# Nanobody design against excisionase from Vagococcus fluvialis

Target excisionase sequence: MGVRPWLSKEDFMKKYAKSESKYNSRITELREHPDFRKAYISPSNKEVWIIEEIYKNFLIWKASQRFKK

Starting nanobody, numbered sequentially rather than by an antibody scheme: QVQLQESGGGLVQAGGSLRLSCAASGNTFGILVMGWYRQAPGKEREFVAGITINGITDYADSVKGRFTISRDNAKNTVYLQMNSLKPEDTAVYYCAVVKLPDGYLGDFDDYWGQGTQVTVSS

Predicted starting complex, target first:
């Protein structure tokens, strides 16, 4: 039985972005990627959810690009 | 802090095989990619193979079909099986990892092993 953790903006920031500026940068980067942007869910401009499993896979992908240089 | 310990290097005749191992120890949480680079004398260090924590592999064109990367996540260890070795494979082979930093997640951290010599005689 798995938990599907969808993070609020606040909870995402606690793990992945310690400032509003860093949050905006990470979300912009995520939303520009065609395969991973679906992690960002915004039913309204006042409600944001991030699917953490997909965001973690995005980080793995970024790390692999860095490894290859 | 992550420490990387390579093993398995040595001298082998062309056509032979070697298996490299690299064990990561210390603060291994957040290691996302492990793999191998190599550097021959007078040349730049080059990518050989990488494997992600979720098992996706990649290889330099020069080693495809001859080298196989694998990992044991329980042991934080990456392996490079090198078959059909050629004299041009002679190099120091470096283990490398890309890790998420602890706490505030800024830029990735890179860690490198000290290298292990592989020499392929003709």

All structures here are models, and every effect on binding is computed from them rather than measured.

## Step 1: L105V

Q: What does L105V, a shorter hydrophobic side chain in the binder's CDR3 loop, do?

A: It is predicted to stabilize the complex and becomes the best design so far. L105 lies against target K15 and Y16, with a backbone hydrogen bond to target R26. Valine trades these for contact with target K18, while binder V98 and D110 gain packing against target R66. The benefit may therefore come partly from how the rest of the loop settles.

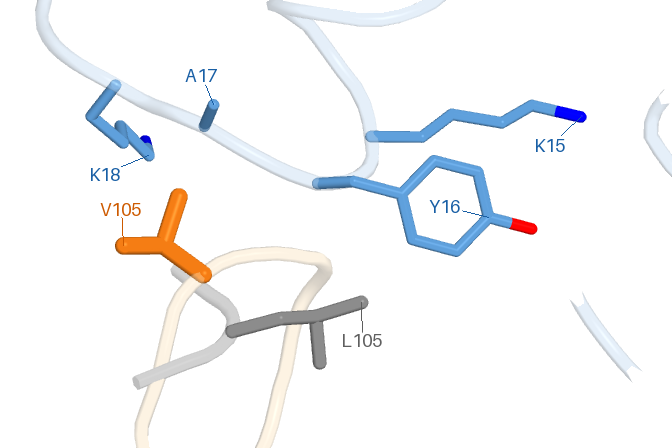
L105V, with the old side chain in gray, the new one in orange, and target K15, Y16, A17 and K18 in blue. Each close-up shows one of several predicted models, with close polar atoms joined by dashes; the text counts only contacts that most of the models share.

## Step 2: F108T

Q: How does F108T, replacing a CDR3 aromatic ring with a small polar group, fare?

A: It is predicted to destabilize the complex strongly and is dropped. The ring covers target K62, A63 and R66, whereas threonine only grazes R66. Binder V98 and D110 also lose their packing against target R66, as does binder N54 against target I60.

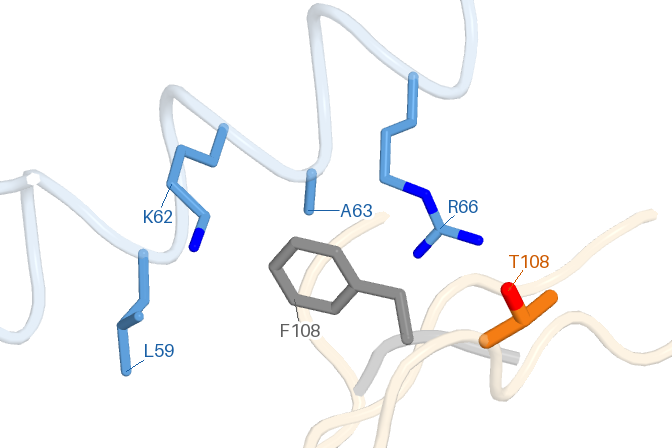
F108T beside target L59, K62, A63 and R66.

## Step 3: V105P

Q: What happens when V105P restricts the CDR3 backbone?

A: Predicted stability is about the same, so valine stays. Proline gives up target K18 and only brushes K22 and R26. Elsewhere, binder L100 meets target L59, and binder Y104 rests against target R26 and hydrogen-bonds to K62. These gains may offset the loss.

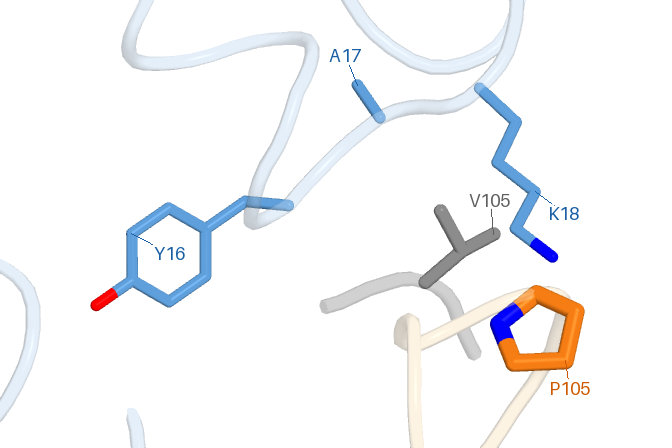
V105P near target Y16, A17 and K18.

## Step 4: I53S+G103A

Q: What follows from I53S+G103A, which shrinks a CDR2 side chain and adds a methyl group in CDR3?

A: The pair is predicted to destabilize the complex, and neither mutation is kept. Serine loses most of isoleucine's contact with target I60, while alanine only skims target K15 and Y16. Binder V105 gains a backbone hydrogen bond to target R26, but packing is lost between binder L32 and target I60, and between binder V98 and D110 and target R66. This step cannot separate the two mutations' effects.

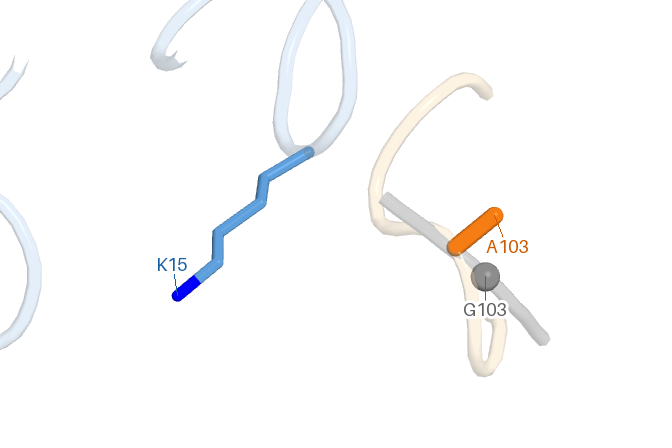
G103A beside target K15.

## Step 5: Y104F

Q: Y104F removes a hydroxyl group from CDR3. What is the effect?

A: Destabilization is predicted, so tyrosine remains. Both rings lie against target K15 and Y16, and phenylalanine even adds a backbone hydrogen bond to target R26. The contacts do not explain this result.

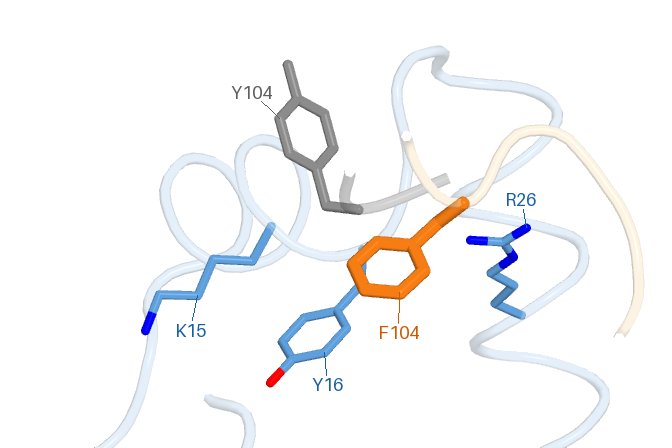
Y104F near target K15, Y16 and R26, with the old binder laid onto the new pose.

## Step 6: F108I

Q: What does F108I do, keeping this CDR3 position hydrophobic but removing its ring?

A: It is predicted to destabilize the complex greatly and is set aside. Isoleucine keeps contact with target K62 but not A63 or R66. Binder D109 gains a salt bridge to target R66, yet binder N54, V98 and D110 lose the same packing as with threonine. Both replacements branch close to the backbone, which may suit this loop poorly.

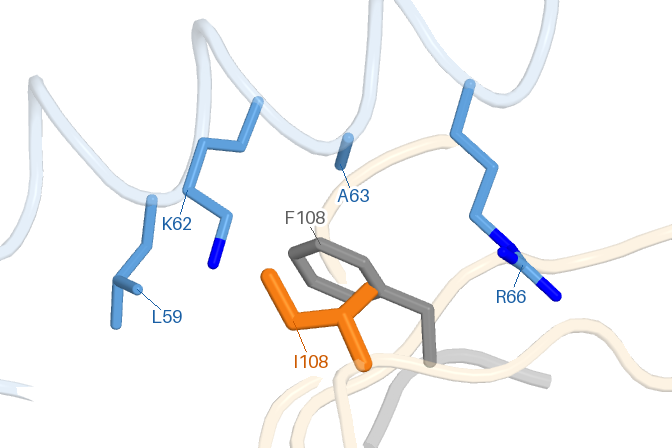
F108I beside target L59, K62, A63 and R66.

## Step 7: N54V

Q: How does N54V, a polar-to-hydrophobic swap in CDR2, compare?

A: This mutation is predicted to destabilize the complex and is discarded. Asparagine sits against target I60, which valine hardly reaches. Shape seems to matter more here than matching one hydrophobic group with another.

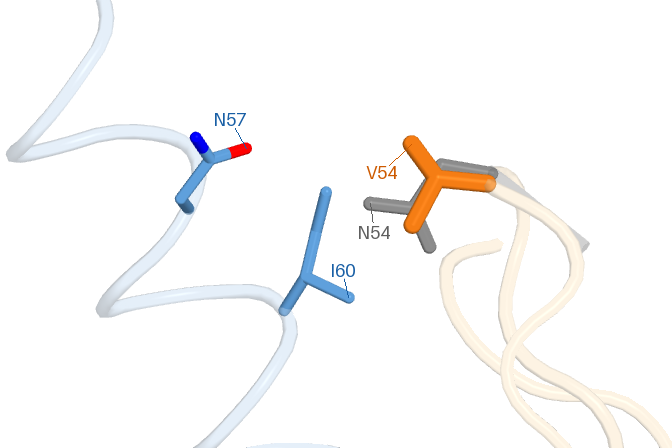
N54V near target N57 and I60.

## Step 8: A96K+V105H

Q: What comes of A96K+V105H, which puts two larger, polar side chains in CDR3?

A: Together they are predicted to stabilize the complex, giving a new best design so far. Lysine preserves alanine's packing against target F67 and adds a hydrogen bond to its backbone. Where valine meets only target K18, histidine spans K15, Y16, A17 and K18. It also hydrogen-bonds to the backbone of target K14 and, through its own backbone, to target R26. Both side chains offer hydrogen-bonding groups that their predecessors lack, so either or both may contribute.

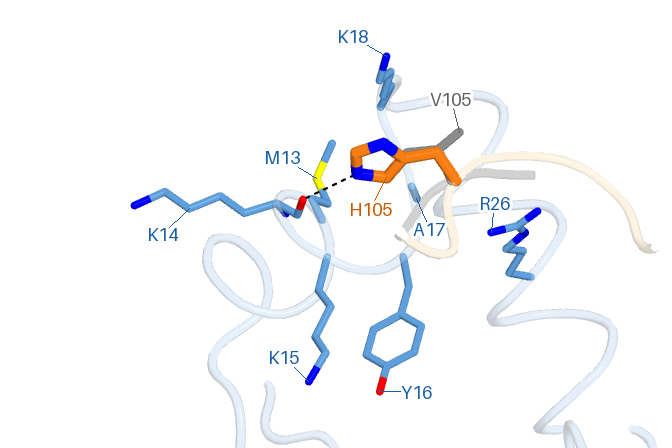
V105H alongside target M13 through K18 and R26.

## Step 9: D107N

Q: What happens when D107N removes a negative charge from CDR3?

A: Predicted stability is essentially unchanged, and aspartate is retained. Its salt bridge to target K22 disappears, and asparagine finds no lasting partner on the target. That bridge appears to contribute little, perhaps because water competes for both charges.

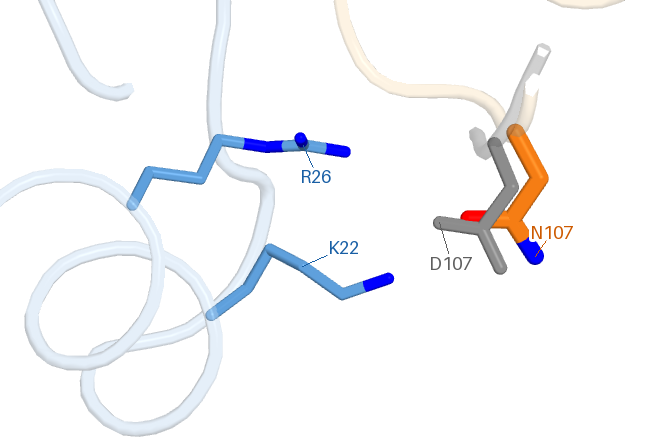
D107N near target K22 and R26.

## Step 10: F108A

Q: What does F108A, cutting this CDR3 side chain to a methyl group, do?

A: It is predicted to stabilize the complex and is carried forward. At this stage phenylalanine contacts target L59, K62, A63 and R66, with a backbone hydrogen bond to R66; alanine only grazes R66.

Contacts shift along the loop. Binder Y104 gains target K56, binder D109 forms a salt bridge with target R66, and the backbones of binder H105 and target K15 become hydrogen-bonded. Lost are the H105 bond to target K14 and the backbone bonds from binder Y104 and G106 to target R26.

The D109 bridge also appears with isoleucine, so it is unlikely to be the whole explanation. Unlike threonine and isoleucine, alanine preserves the packing of binder N54, V98 and D110. Its small size may allow this, but so may K96 and H105, which those earlier variants lack.

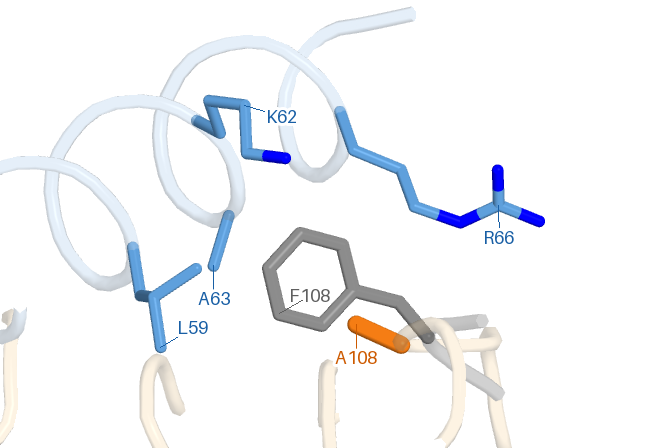
F108A beside target L59, K62, A63 and R66.

## Step 11: V33I+Y104R

Q: How does V33I+Y104R, adding bulk in CDR1 and positive charge in CDR3, fare?

A: A large destabilization is predicted, and the pair is dropped. Isoleucine touches the same target residues as valine: A63, S64 and F67. Arginine exchanges tyrosine's contacts with target K15, Y16 and K56 for K18 alone. Binder H105 loses its backbone bond to target K15 and its packing against Y16, and binder Y37 loses its bond to the target K68 backbone. Binder A108 gains a backbone bond to target R66. Arginine may be ill suited among these lysines, though V33I could share the cost.

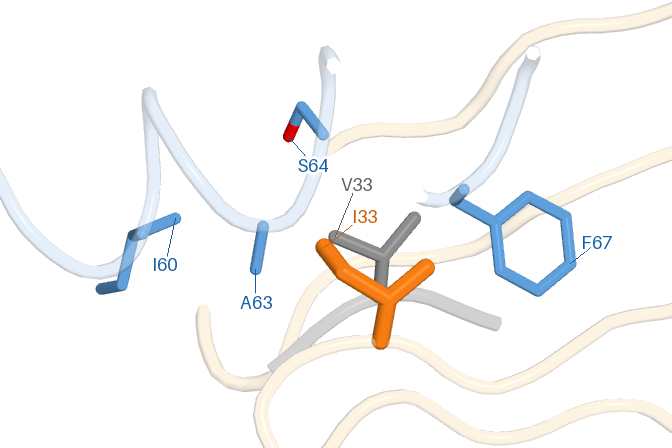
V33I near target I60, A63, S64 and F67.

## Step 12: Y104I

Q: What does Y104I, an uncharged, branched replacement in CDR3, bring?

A: It is predicted to destabilize the complex, so tyrosine stays. Isoleucine also leaves target K15, Y16 and K56 for K18. Binder H105 loses its backbone bonds to target K15 and R26, and binder Y37 its bond to target K68. Tyrosine may help position the loop, although step 5 suggests that a ring alone is not enough.

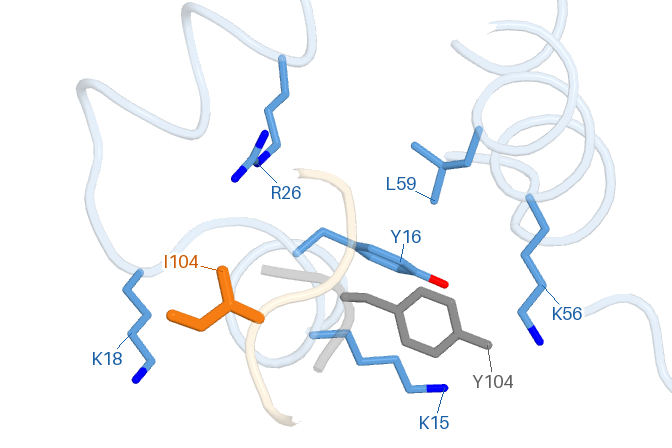
Y104I among target K15, Y16, K18, R26, K56 and L59.

## Step 13: G50Q

Q: What happens when G50Q adds a long polar side chain to CDR2?

A: The complex is predicted to be about as stable as before, and glycine is kept. Glycine scarcely meets target F67, while glutamine lies against S64, F67 and K68. The cost of confining a flexible polar group may cancel the added contact.

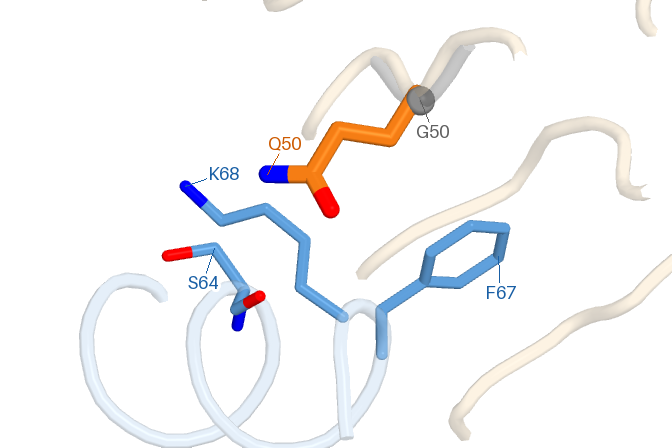
G50Q beside target S64, F67 and K68.

## Step 14: D110P

Q: How does D110P, trading charge for rigidity late in CDR3, compare?

A: It leaves predicted stability roughly level and is not adopted. Proline still rests against target R66 but cannot form aspartate's salt bridge, and binder Y37 loses its bond to the target K68 backbone. Neighboring binder D109 may be a sufficient charge partner for R66.

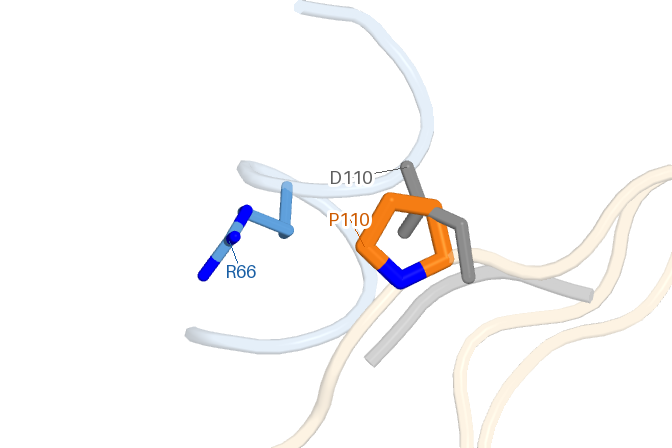
D110P beside target R66.

## Step 15: I53S

Q: What does the CDR2 mutation I53S do by itself?

A: No clear change in stability is predicted, and isoleucine remains. Serine makes only faint contact with target I60, and binder L32 also loses its packing there. These contacts seem dispensable, which points toward G103A or the combination in step 4, although the surrounding design has since changed.

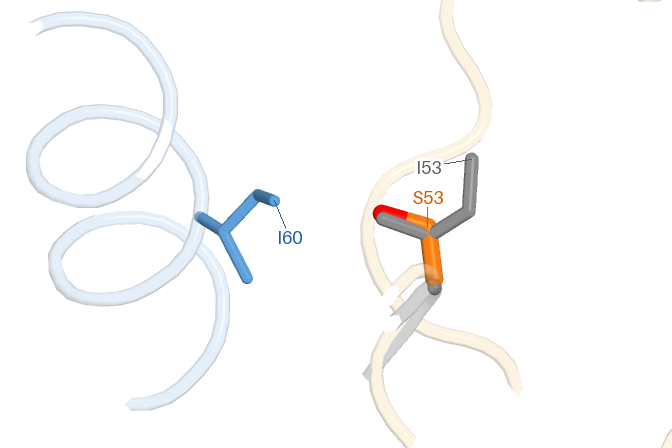
I53S beside target I60.

## Step 16: D110E

Q: What is the effect of D110E, lengthening an acidic CDR3 side chain?

A: The prediction is about neutral, so the best design so far stands. Glutamate only brushes target R66, losing aspartate's packing and salt bridge. Binder Y37 loses its bond to target K68, while binder A108 gains a backbone bond to target R66 that may compensate.

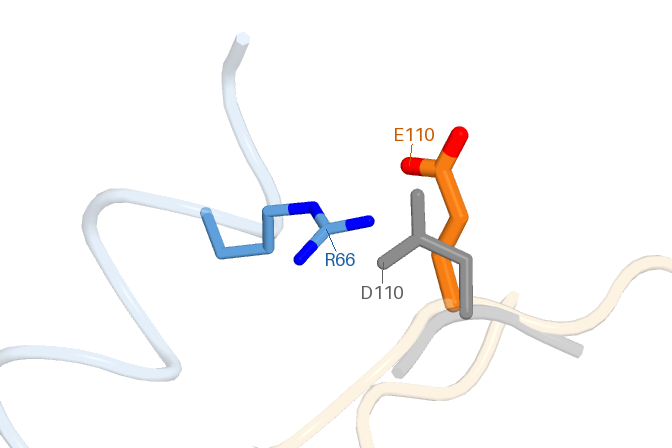
D110E beside target R66.

## The resulting design

The overall best design comes from step 10 and carries A96K+L105H+F108A relative to the start. Together, these mutations are predicted to stabilize the complex greatly, and the interface is modelled with confidence.

Final sequence: QVQLQESGGGLVQAGGSLRLSCAASGNTFGILVMGWYRQAPGKEREFVAGITINGITDYADSVKGRFTISRDNAKNTVYLQMNSLKPEDTAVYYCKVVKLPDGYHGDADDYWGQGTQVTVSS

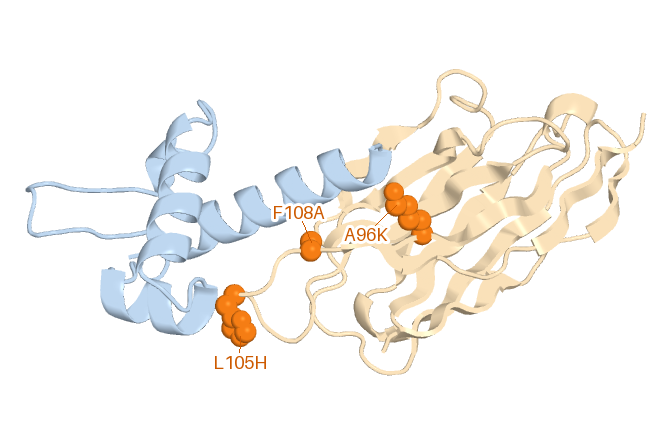
The whole final complex, with the target pale blue, the binder pale orange and side chains that differ from the start as orange spheres.

## What this target wants from a binder

The predictions favor a largely hydrophobic surface against the target's helical L59, I60, A63 and F67. Binder L32, V33, V98 and framework Y37 and F47 supply it, with N54 beside target I60 and D58 pairing with target K68. Most of these roles rest on modelled contacts alone.

In CDR3, the predictions favor tyrosine at 104 against target K15, Y16 and K56. They also favor lysine at 96 with histidine at 105, both bonding to the target backbone, and, alongside that pair, a small alanine at 108. Acidic binder residues at 107, 109 and 110 face target R26 and R66, though removing the charge at 107 or 110 makes little predicted difference where tried.

The changes to avoid, by these predictions, are phenylalanine or isoleucine at binder 104, the V33I+Y104R pair, valine at 54, and threonine or isoleucine at 108, at least without K96 and H105. Extra contact alone does not ensure a predicted gain, so judge each side chain by what happens to its neighbors too.